The target was the toxin RelE.

Target sequence: MEIKPYSIDFLEDVVEKDLAALPVTIESRIGKAIQARLRINPDKLGKPLSYKLKGYFSLRVGDYRIIYRIEIPEHKVLITAVGHRKEIYKRCKIVQF

Starting minibinder sequence: MSVEEMVEYAFRAIKMAAKAGNKILLMVLSRRYYHEFRGMLRNKGEYLSEEDKERVRDIIEYAKKVLEAM

Predicted complex (target, then binder):
């Protein structure tokens, strides 16, 4: 049985705010990591989060974290936040669900 | 930055992502610049020279074509 790659989508604020705030070299590394790691095995290559972030996953790219959900009916990975490891989980507590 | 410089930077950033084969970055930059420059025309268009409006329309159309090809 063939494994279909997941489609990758982003919340508008991730495109316009989270990623726009990063140096282009970091943004590029994040793009490469998403392409390489989240299209095939997003449930295995990311770390599942718990408590207030239950249902979300975190992918590590250096000092940065990519927070995402897997939308099974659509076969889609939705990127919901990107940020530095020191700040990202404080921010995500506000947008849990 | 001038409008001319902003548009030039956006063209270069999108083209660099395409040359690098970085499809995720290409999509992200194209979406960001498409909305940014459309917003500029809508909110500031009356203050732009005709030359600057044409530059802004050029990057909008380019970003749109990139997104449509994906």
């Amino acid at each position: 049985m063939e494994i279909k790659p997941y489609s990758i989508d982003f919340l508008e604020d991730v495109v316009e705010k989270d990623l726009a705030a990063l140096p282009v070299t970091i943004e590029s590394r994040i793009g490469k990591a998403i392409q390489a790691r989240l299209r095939i095995n997003p449930d295995k290559l990311g770390k599942p989060l718990s408590y207030k972030l239950k249902g979300y996953f975190s992918l590590r790219v250096g000092d940065y974290r990519i927070i995402y959900r897997i939308e099974i009916p659509e076969h889609k990975v939705l990127i919901t936040a990107v940020g530095h490891r020191k700040e990202i989980y404080k921010r995500c507590k506000i947008v849990q669900f | 930055m001038s409008v001319e410089e902003m548009v030039e930077y956006a063209f270069r950033a999108i083209k660099m992502a395409a040359k690098a084969g970085n499809k995720i970055l290409l999509m992200v930059l194209s979406r960001r610049y498409y909305h940014e420059f459309r917003g500029m025309l809508r909110n500031k268009g009356e203050y732009l020279s005709e030359e600057d409006k044409e530059r802004v329309r050029d990057i909008i159309e380019y970003a749109k074509k990139v997104l449509e090809a994906m």

Every structure and binding outcome here was computed rather than measured.

The first step was G39R, and the variant was predicted to bind better than the starting design. Gly39, in the binder's second helix, had no side chain to offer and made no lasting contact with the target. Arginine reached the target's Glu16 and formed a salt bridge, a pairing of opposite charges that probably accounted for the gain. The replacement was carried forward.

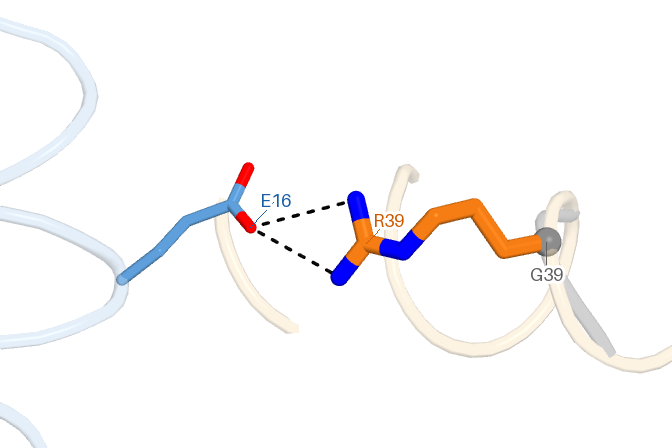
G39R is shown beside the target's Glu16, with the old side chain in gray, the new one in orange and the target in blue. The close-ups each come from a single predicted structure, whose polar contacts are dashed; only those that persist from model to model count as bonds in the text.

The next step combined N22D and K23R, and the modelled complex weakened greatly compared with the best design so far. The binder's Asn22, in the loop before the second helix, had hydrogen-bonded to the target's Ser28, including its backbone, while the backbone of binder Lys23 had bonded to target Gln35. The variant could not be placed reliably on the target. Aspartate lacks the amide that lets asparagine donate a hydrogen bond, which may have mattered, but the effects of the two replacements could not be separated. Neither was kept.

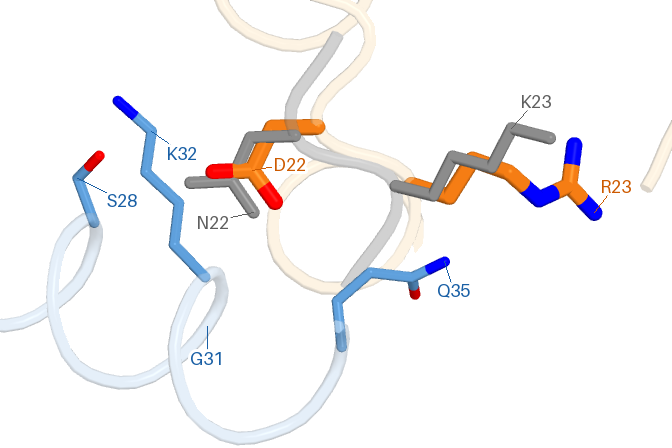
N22D and K23R are shown with the target's Ser28, Gly31, Lys32 and Gln35.

After A13L and L29R, the binder was predicted to hold the target more tightly than the best design so far did. In the binder's first helix, Ala13 had made no consistent contact, whereas the larger leucine rested against the target's Val24. In the second helix, Leu29 had only grazed the target's Glu27, whereas arginine lay against it and formed a salt bridge. Meanwhile, the binder's Arg32 lost its own bridge to Glu27 and its hydrogen bond to the backbone of target Val15. The new nonpolar contact, the new charge pair or both may have outweighed those losses, and both replacements were carried forward.

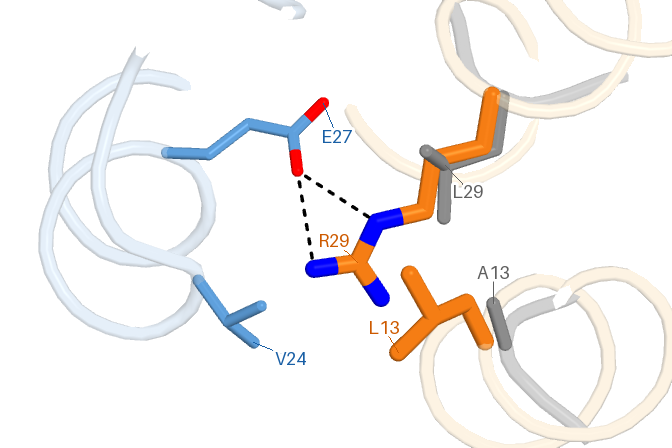
A13L and L29R are shown with the target's Val24 and Glu27.

The binder with L25Q was a far weaker predicted hit than the best design so far. Its Leu25, early in the second helix, had nestled against the target's Glu27 and Ser28, and with glutamine no dependable binding arrangement emerged. Glutamine is similar in bulk but ends in a polar amide, which is costly to take out of water unless it finds hydrogen-bond partners. The site therefore seemed to favor a nonpolar side chain, even though the target residues beside it were polar. The replacement was dropped.

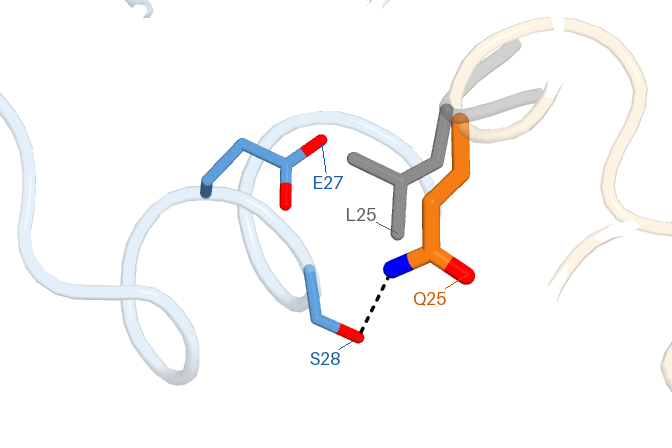
L25Q is shown with the target's Glu27 and Ser28.

After L25M, the computed affinity was higher than that of the best design so far. Leucine had lain against the target's Glu27 and Ser28, while methionine lay against Glu27 and Gly31. A glycine leaves room on a helix surface, and a flexible, unbranched nonpolar chain may have filled that room better. Hydrogen bonds also appeared from the binder's Lys23 backbone to target Gln35, from binder Arg29 to target Ser28, and from binder Arg32 to the target's Val15 backbone, although Arg29 no longer packed against Glu27. Met25 was carried forward.

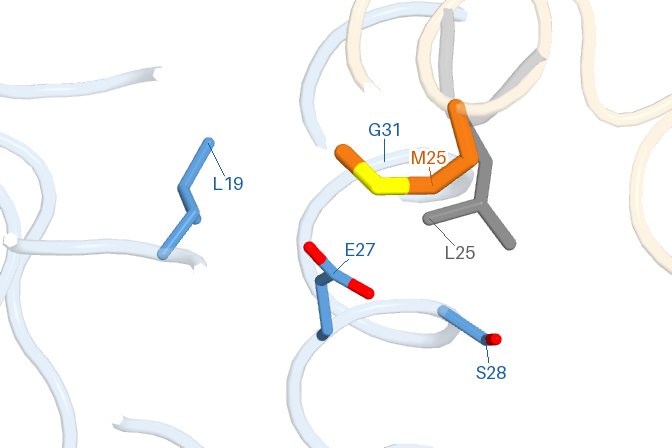
L25M is shown with the target's Leu19, Glu27, Ser28 and Gly31.

In the N22M variant, the predicted interaction was much weaker than in the best design so far. The binder's Asn22 had hydrogen-bonded to the backbone of target Ser28 and leaned on target Lys32. Methionine touched both residues but could not supply that bond, and the bond from the binder's Lys23 backbone to target Gln35 also disappeared. An added contact between binder Met25 and target Ser28 apparently did not compensate, suggesting that this loop depended more on hydrogen bonding than on covering surface. Asn22 stayed.

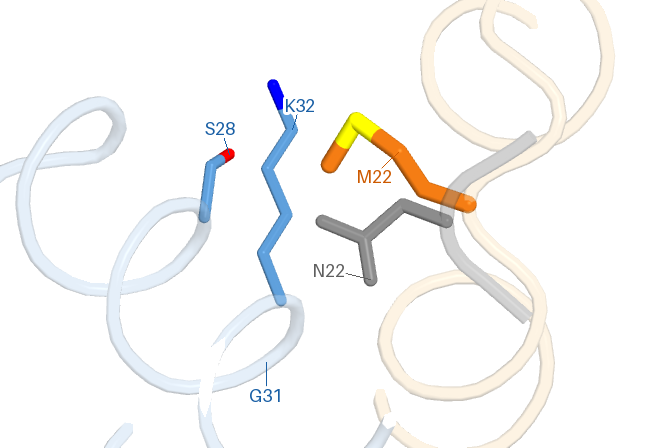
N22M is shown with the target's Ser28, Gly31 and Lys32.

Relative to the best design so far, I24Y was expected to bind far worse. The binder's Ile24, near the start of the second helix, had occupied a largely nonpolar patch formed by the target's Ile8, Phe10, Gly31, Ile34 and Gln35. Tyrosine kept most of these neighbors but lost Gly31 and reached the target's Arg39, whose positive charge now also lay near that of binder Lys23. Elsewhere, binder Val28 gained contact with target Val15, and binder Asn22 left target Lys32. The ring was probably too large for the site and shifted the binder, so Ile24 was retained.

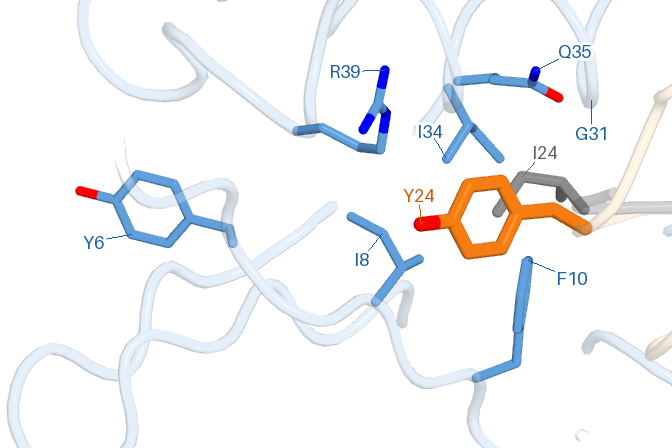
I24Y is shown with target residues including Ile8, Phe10, Gly31, Ile34, Gln35 and Arg39.

With M25R, the modelled complex weakened sharply against the best design so far. The binder's Met25 had fitted against the target's Glu27 and Gly31, but the arginine variant found no convincing position on the target. A nearby glutamate was thus no guarantee that a positive charge would help. As with glutamine, the likely difficulty was a polar group in a close-fitting site that suited leucine and methionine. Met25 remained.

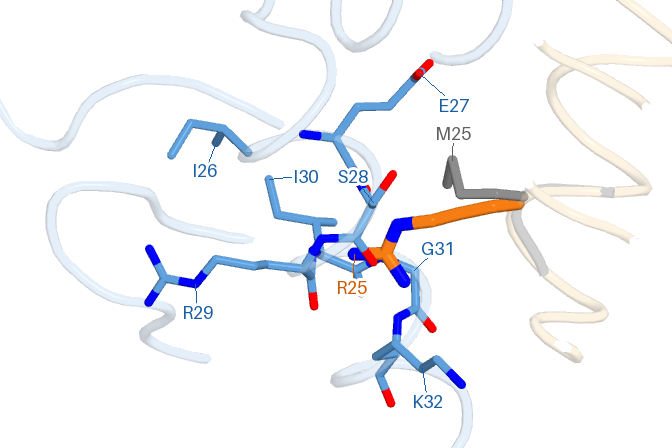
M25R is laid onto the earlier design's pose, with target residues including Glu27, Ser28 and Gly31.

After N22S, the binder was predicted to hold on more loosely than the best design so far did. Serine in the binder's loop made no stable contact, giving up asparagine's hydrogen bond to the target's Ser28 backbone and its packing against target Lys32. Binder Lys23 again lost its backbone bond to target Gln35. Serine can donate a hydrogen bond but was probably too short to do so here, though its small size may have made it less disruptive than methionine. It was not kept.

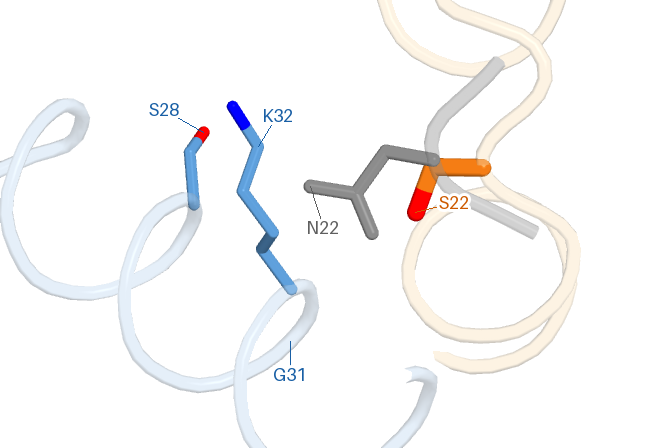
N22S is shown with the target's Ser28, Gly31 and Lys32.

The binder with R31K was a predicted hit comparable to the best design so far. Its Arg31, in the second helix, had formed salt bridges with the target's Asp9 and Glu12, hydrogen-bonded to the Phe10 backbone and rested on Val15. Lysine only brushed Asp9 and Val15, so the contacts did not explain the unchanged outcome. Keeping a long, positive side chain near the target's acidic residues may have been enough. With no clear gain, Arg31 stayed.

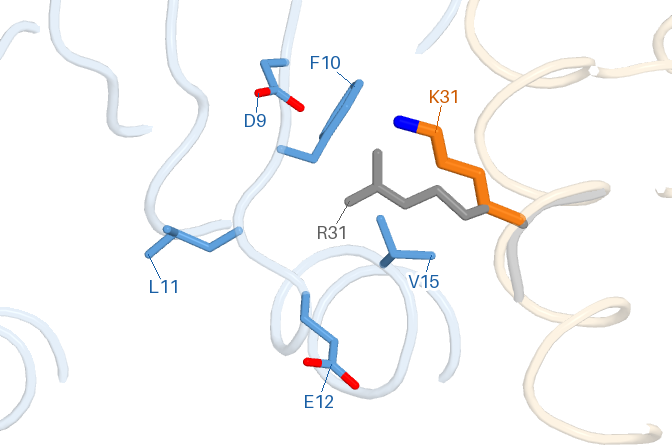
R31K is shown with the target's Asp9, Phe10, Leu11, Glu12 and Val15.

After R31A, the computed affinity was far lower than that of the best design so far. Alanine had neither the charge nor the reach with which the binder's Arg31 had engaged the target's Asp9, Phe10, Glu12 and Val15, and the complex could not be modelled with confidence. Taken with the lysine result, this suggested that positive charge, length or both mattered more than arginine's exact bonds. The replacement was discarded.

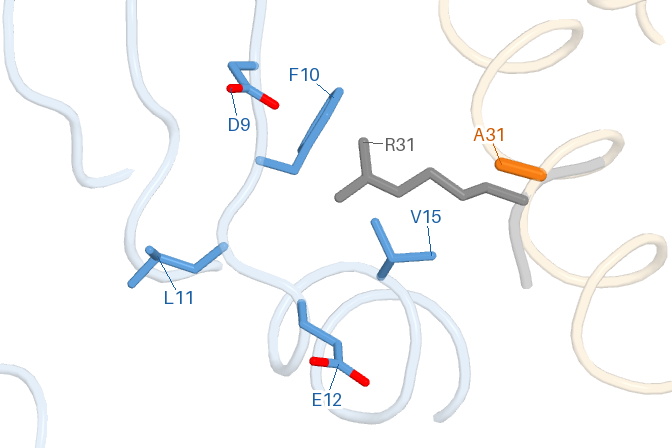
R31A is shown with the target's Asp9, Phe10, Leu11, Glu12 and Val15.

In the variant with M16Q and K23P, the predicted interaction stayed at about the level of the best design so far. At position 16 in the binder's first helix, methionine and glutamine alike only skimmed the target's Val24. At the start of the second helix, Lys23 had made a backbone hydrogen bond to target Gln35, and proline packed against that residue instead. Proline disrupts the middle of a helix but is often comfortable in its first turn, which may explain the tolerance. Offsetting effects could not be excluded, and neither replacement was carried forward.

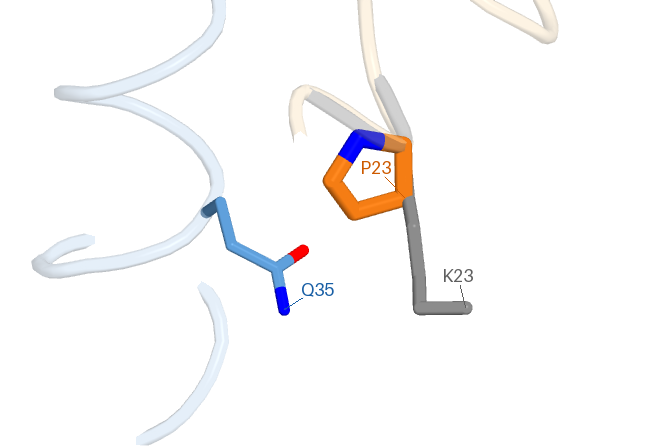
K23P is shown with the target's Gln35.

Relative to the best design so far, R32Y was predicted to bind much worse. Before the replacement, Arg32 in the binder's second helix hydrogen-bonded to the target's Val15 backbone, lay along target Val15 and Ala20, and again had a salt bridge with target Glu27. The tyrosine variant yielded no trustworthy bound structure. A rigid, neutral ring probably could not stand in for a flexible chain with a charged tip, and Arg32 was kept.

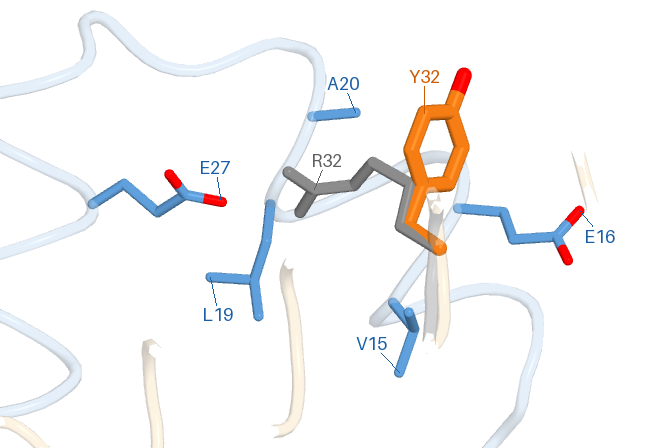
R32Y is laid onto the earlier design's pose, with the target's Val15, Glu16, Leu19, Ala20 and Glu27.

Owing to R32W, the modelled complex became far weaker than that of the best design so far. Tryptophan offered ample surface for the target's Val15 and Ala20, where the binder's arginine had rested, but no charge for target Glu27, and the binder's placement became uncertain. Both aromatic replacements therefore pointed to a need for arginine's charge, its slender shape or both. This one was also set aside.

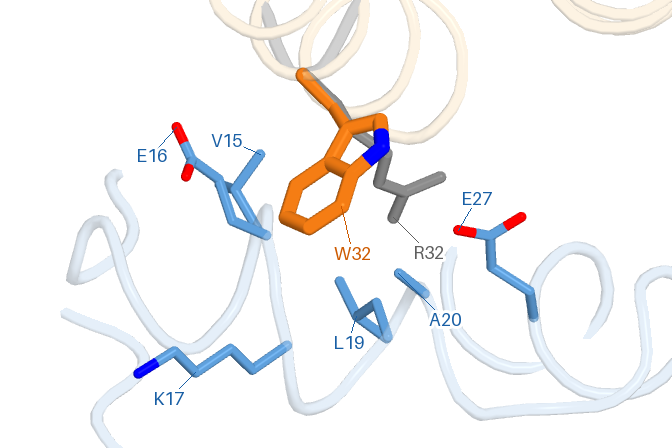
R32W is laid onto the earlier design's pose, with target residues including Val15, Leu19, Ala20 and Glu27.

After R29Y, the binder was expected to hold the target about as tightly as the best design so far did. The binder's Arg29 had made a salt bridge with target Glu27 and a hydrogen bond to target Ser28. Tyrosine instead hydrogen-bonded to Glu27 and lay against it. This position apparently did not require a positive charge when the side chain could engage the glutamate in another way. As tyrosine brought no clear advantage, Arg29 remained.

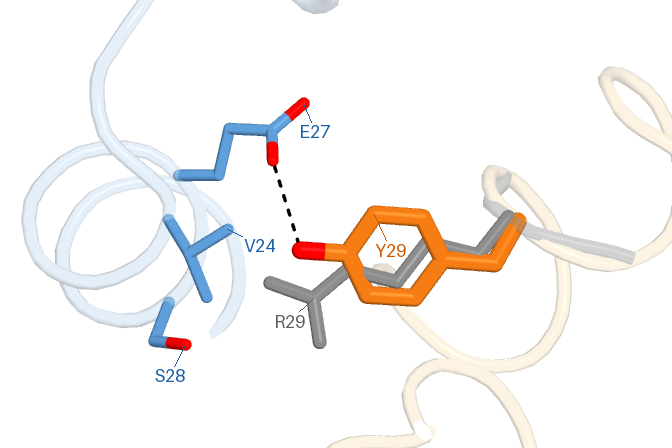
R29Y is shown with the target's Val24, Glu27 and Ser28.

The binder with R29E and R32S was a far weaker predicted hit than the best design so far. Both binder arginines had paired with the target's Glu27, with Arg29 also reaching target Ser28 and Arg32 reaching target Val15 and Ala20. No reliable complex emerged for the variant. Glutamate at position 29 could have repelled Glu27, and serine at 32 was probably too short to replace arginine's contacts, but the loss could not be assigned to either alone. Neither was kept.

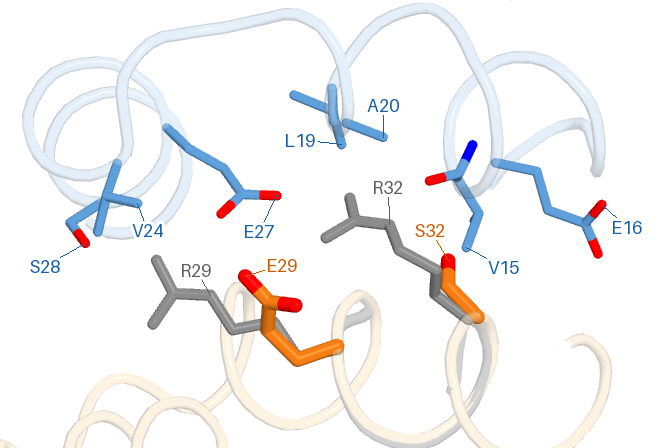
R29E and R32S are laid onto the earlier design's pose, with target residues including Val15, Ala20, Glu27 and Ser28.

The best design overall carried A13L, L25M, L29R and G39R. It was predicted to bind far better than the starting design, and its interface was modelled with confidence.

Final sequence: MSVEEMVEYAFRLIKMAAKAGNKIMLMVRSRRYYHEFRRMLRNKGEYLSEEDKERVRDIIEYAKKVLEAM

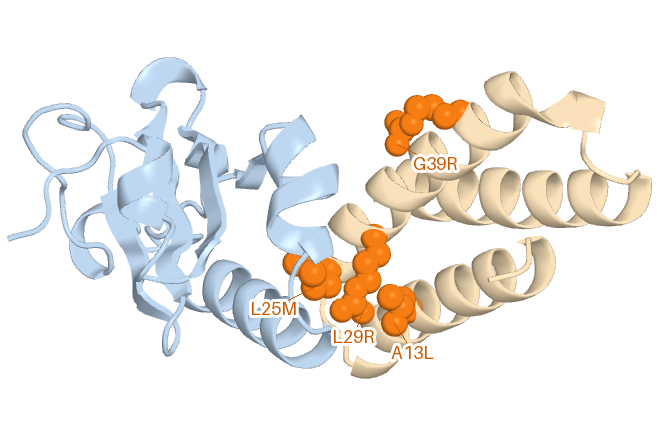
The whole final complex is shown with the target in pale blue, the binder in pale orange and the side chains that differ from the start as orange spheres.

For this target, the predictions favored a binder whose second helix presented a nonpolar center. Ile24 sat in the patch around the target's Ile8, Phe10 and Ile34, Met27 and Val28 covered target Phe10, and Val28 also met target Leu19. Methionine was the best residue tried at binder position 25, against the target's Glu27 and Gly31. In the preceding loop, Asn22 was preferred, probably for its hydrogen bond to the target's Ser28 backbone.

Beside that center, the predictions favored long, positive side chains facing the target's acidic residues: arginine or lysine at binder position 31 near Asp9 and Glu12, arginine at 32 near Glu27, and arginine at 39 near Glu16. Binder position 29 accepted either arginine or tyrosine as a partner for Glu27. Binder Leu13 added contact with target Val24, though its benefit was never separated from that of Arg29.

The predictions argued against a bulky ring at binder positions 24 or 32, a polar or charged side chain at 25, methionine or serine at 22, trimming 31 to alanine, and an acid at 29 combined with a short side chain at 32.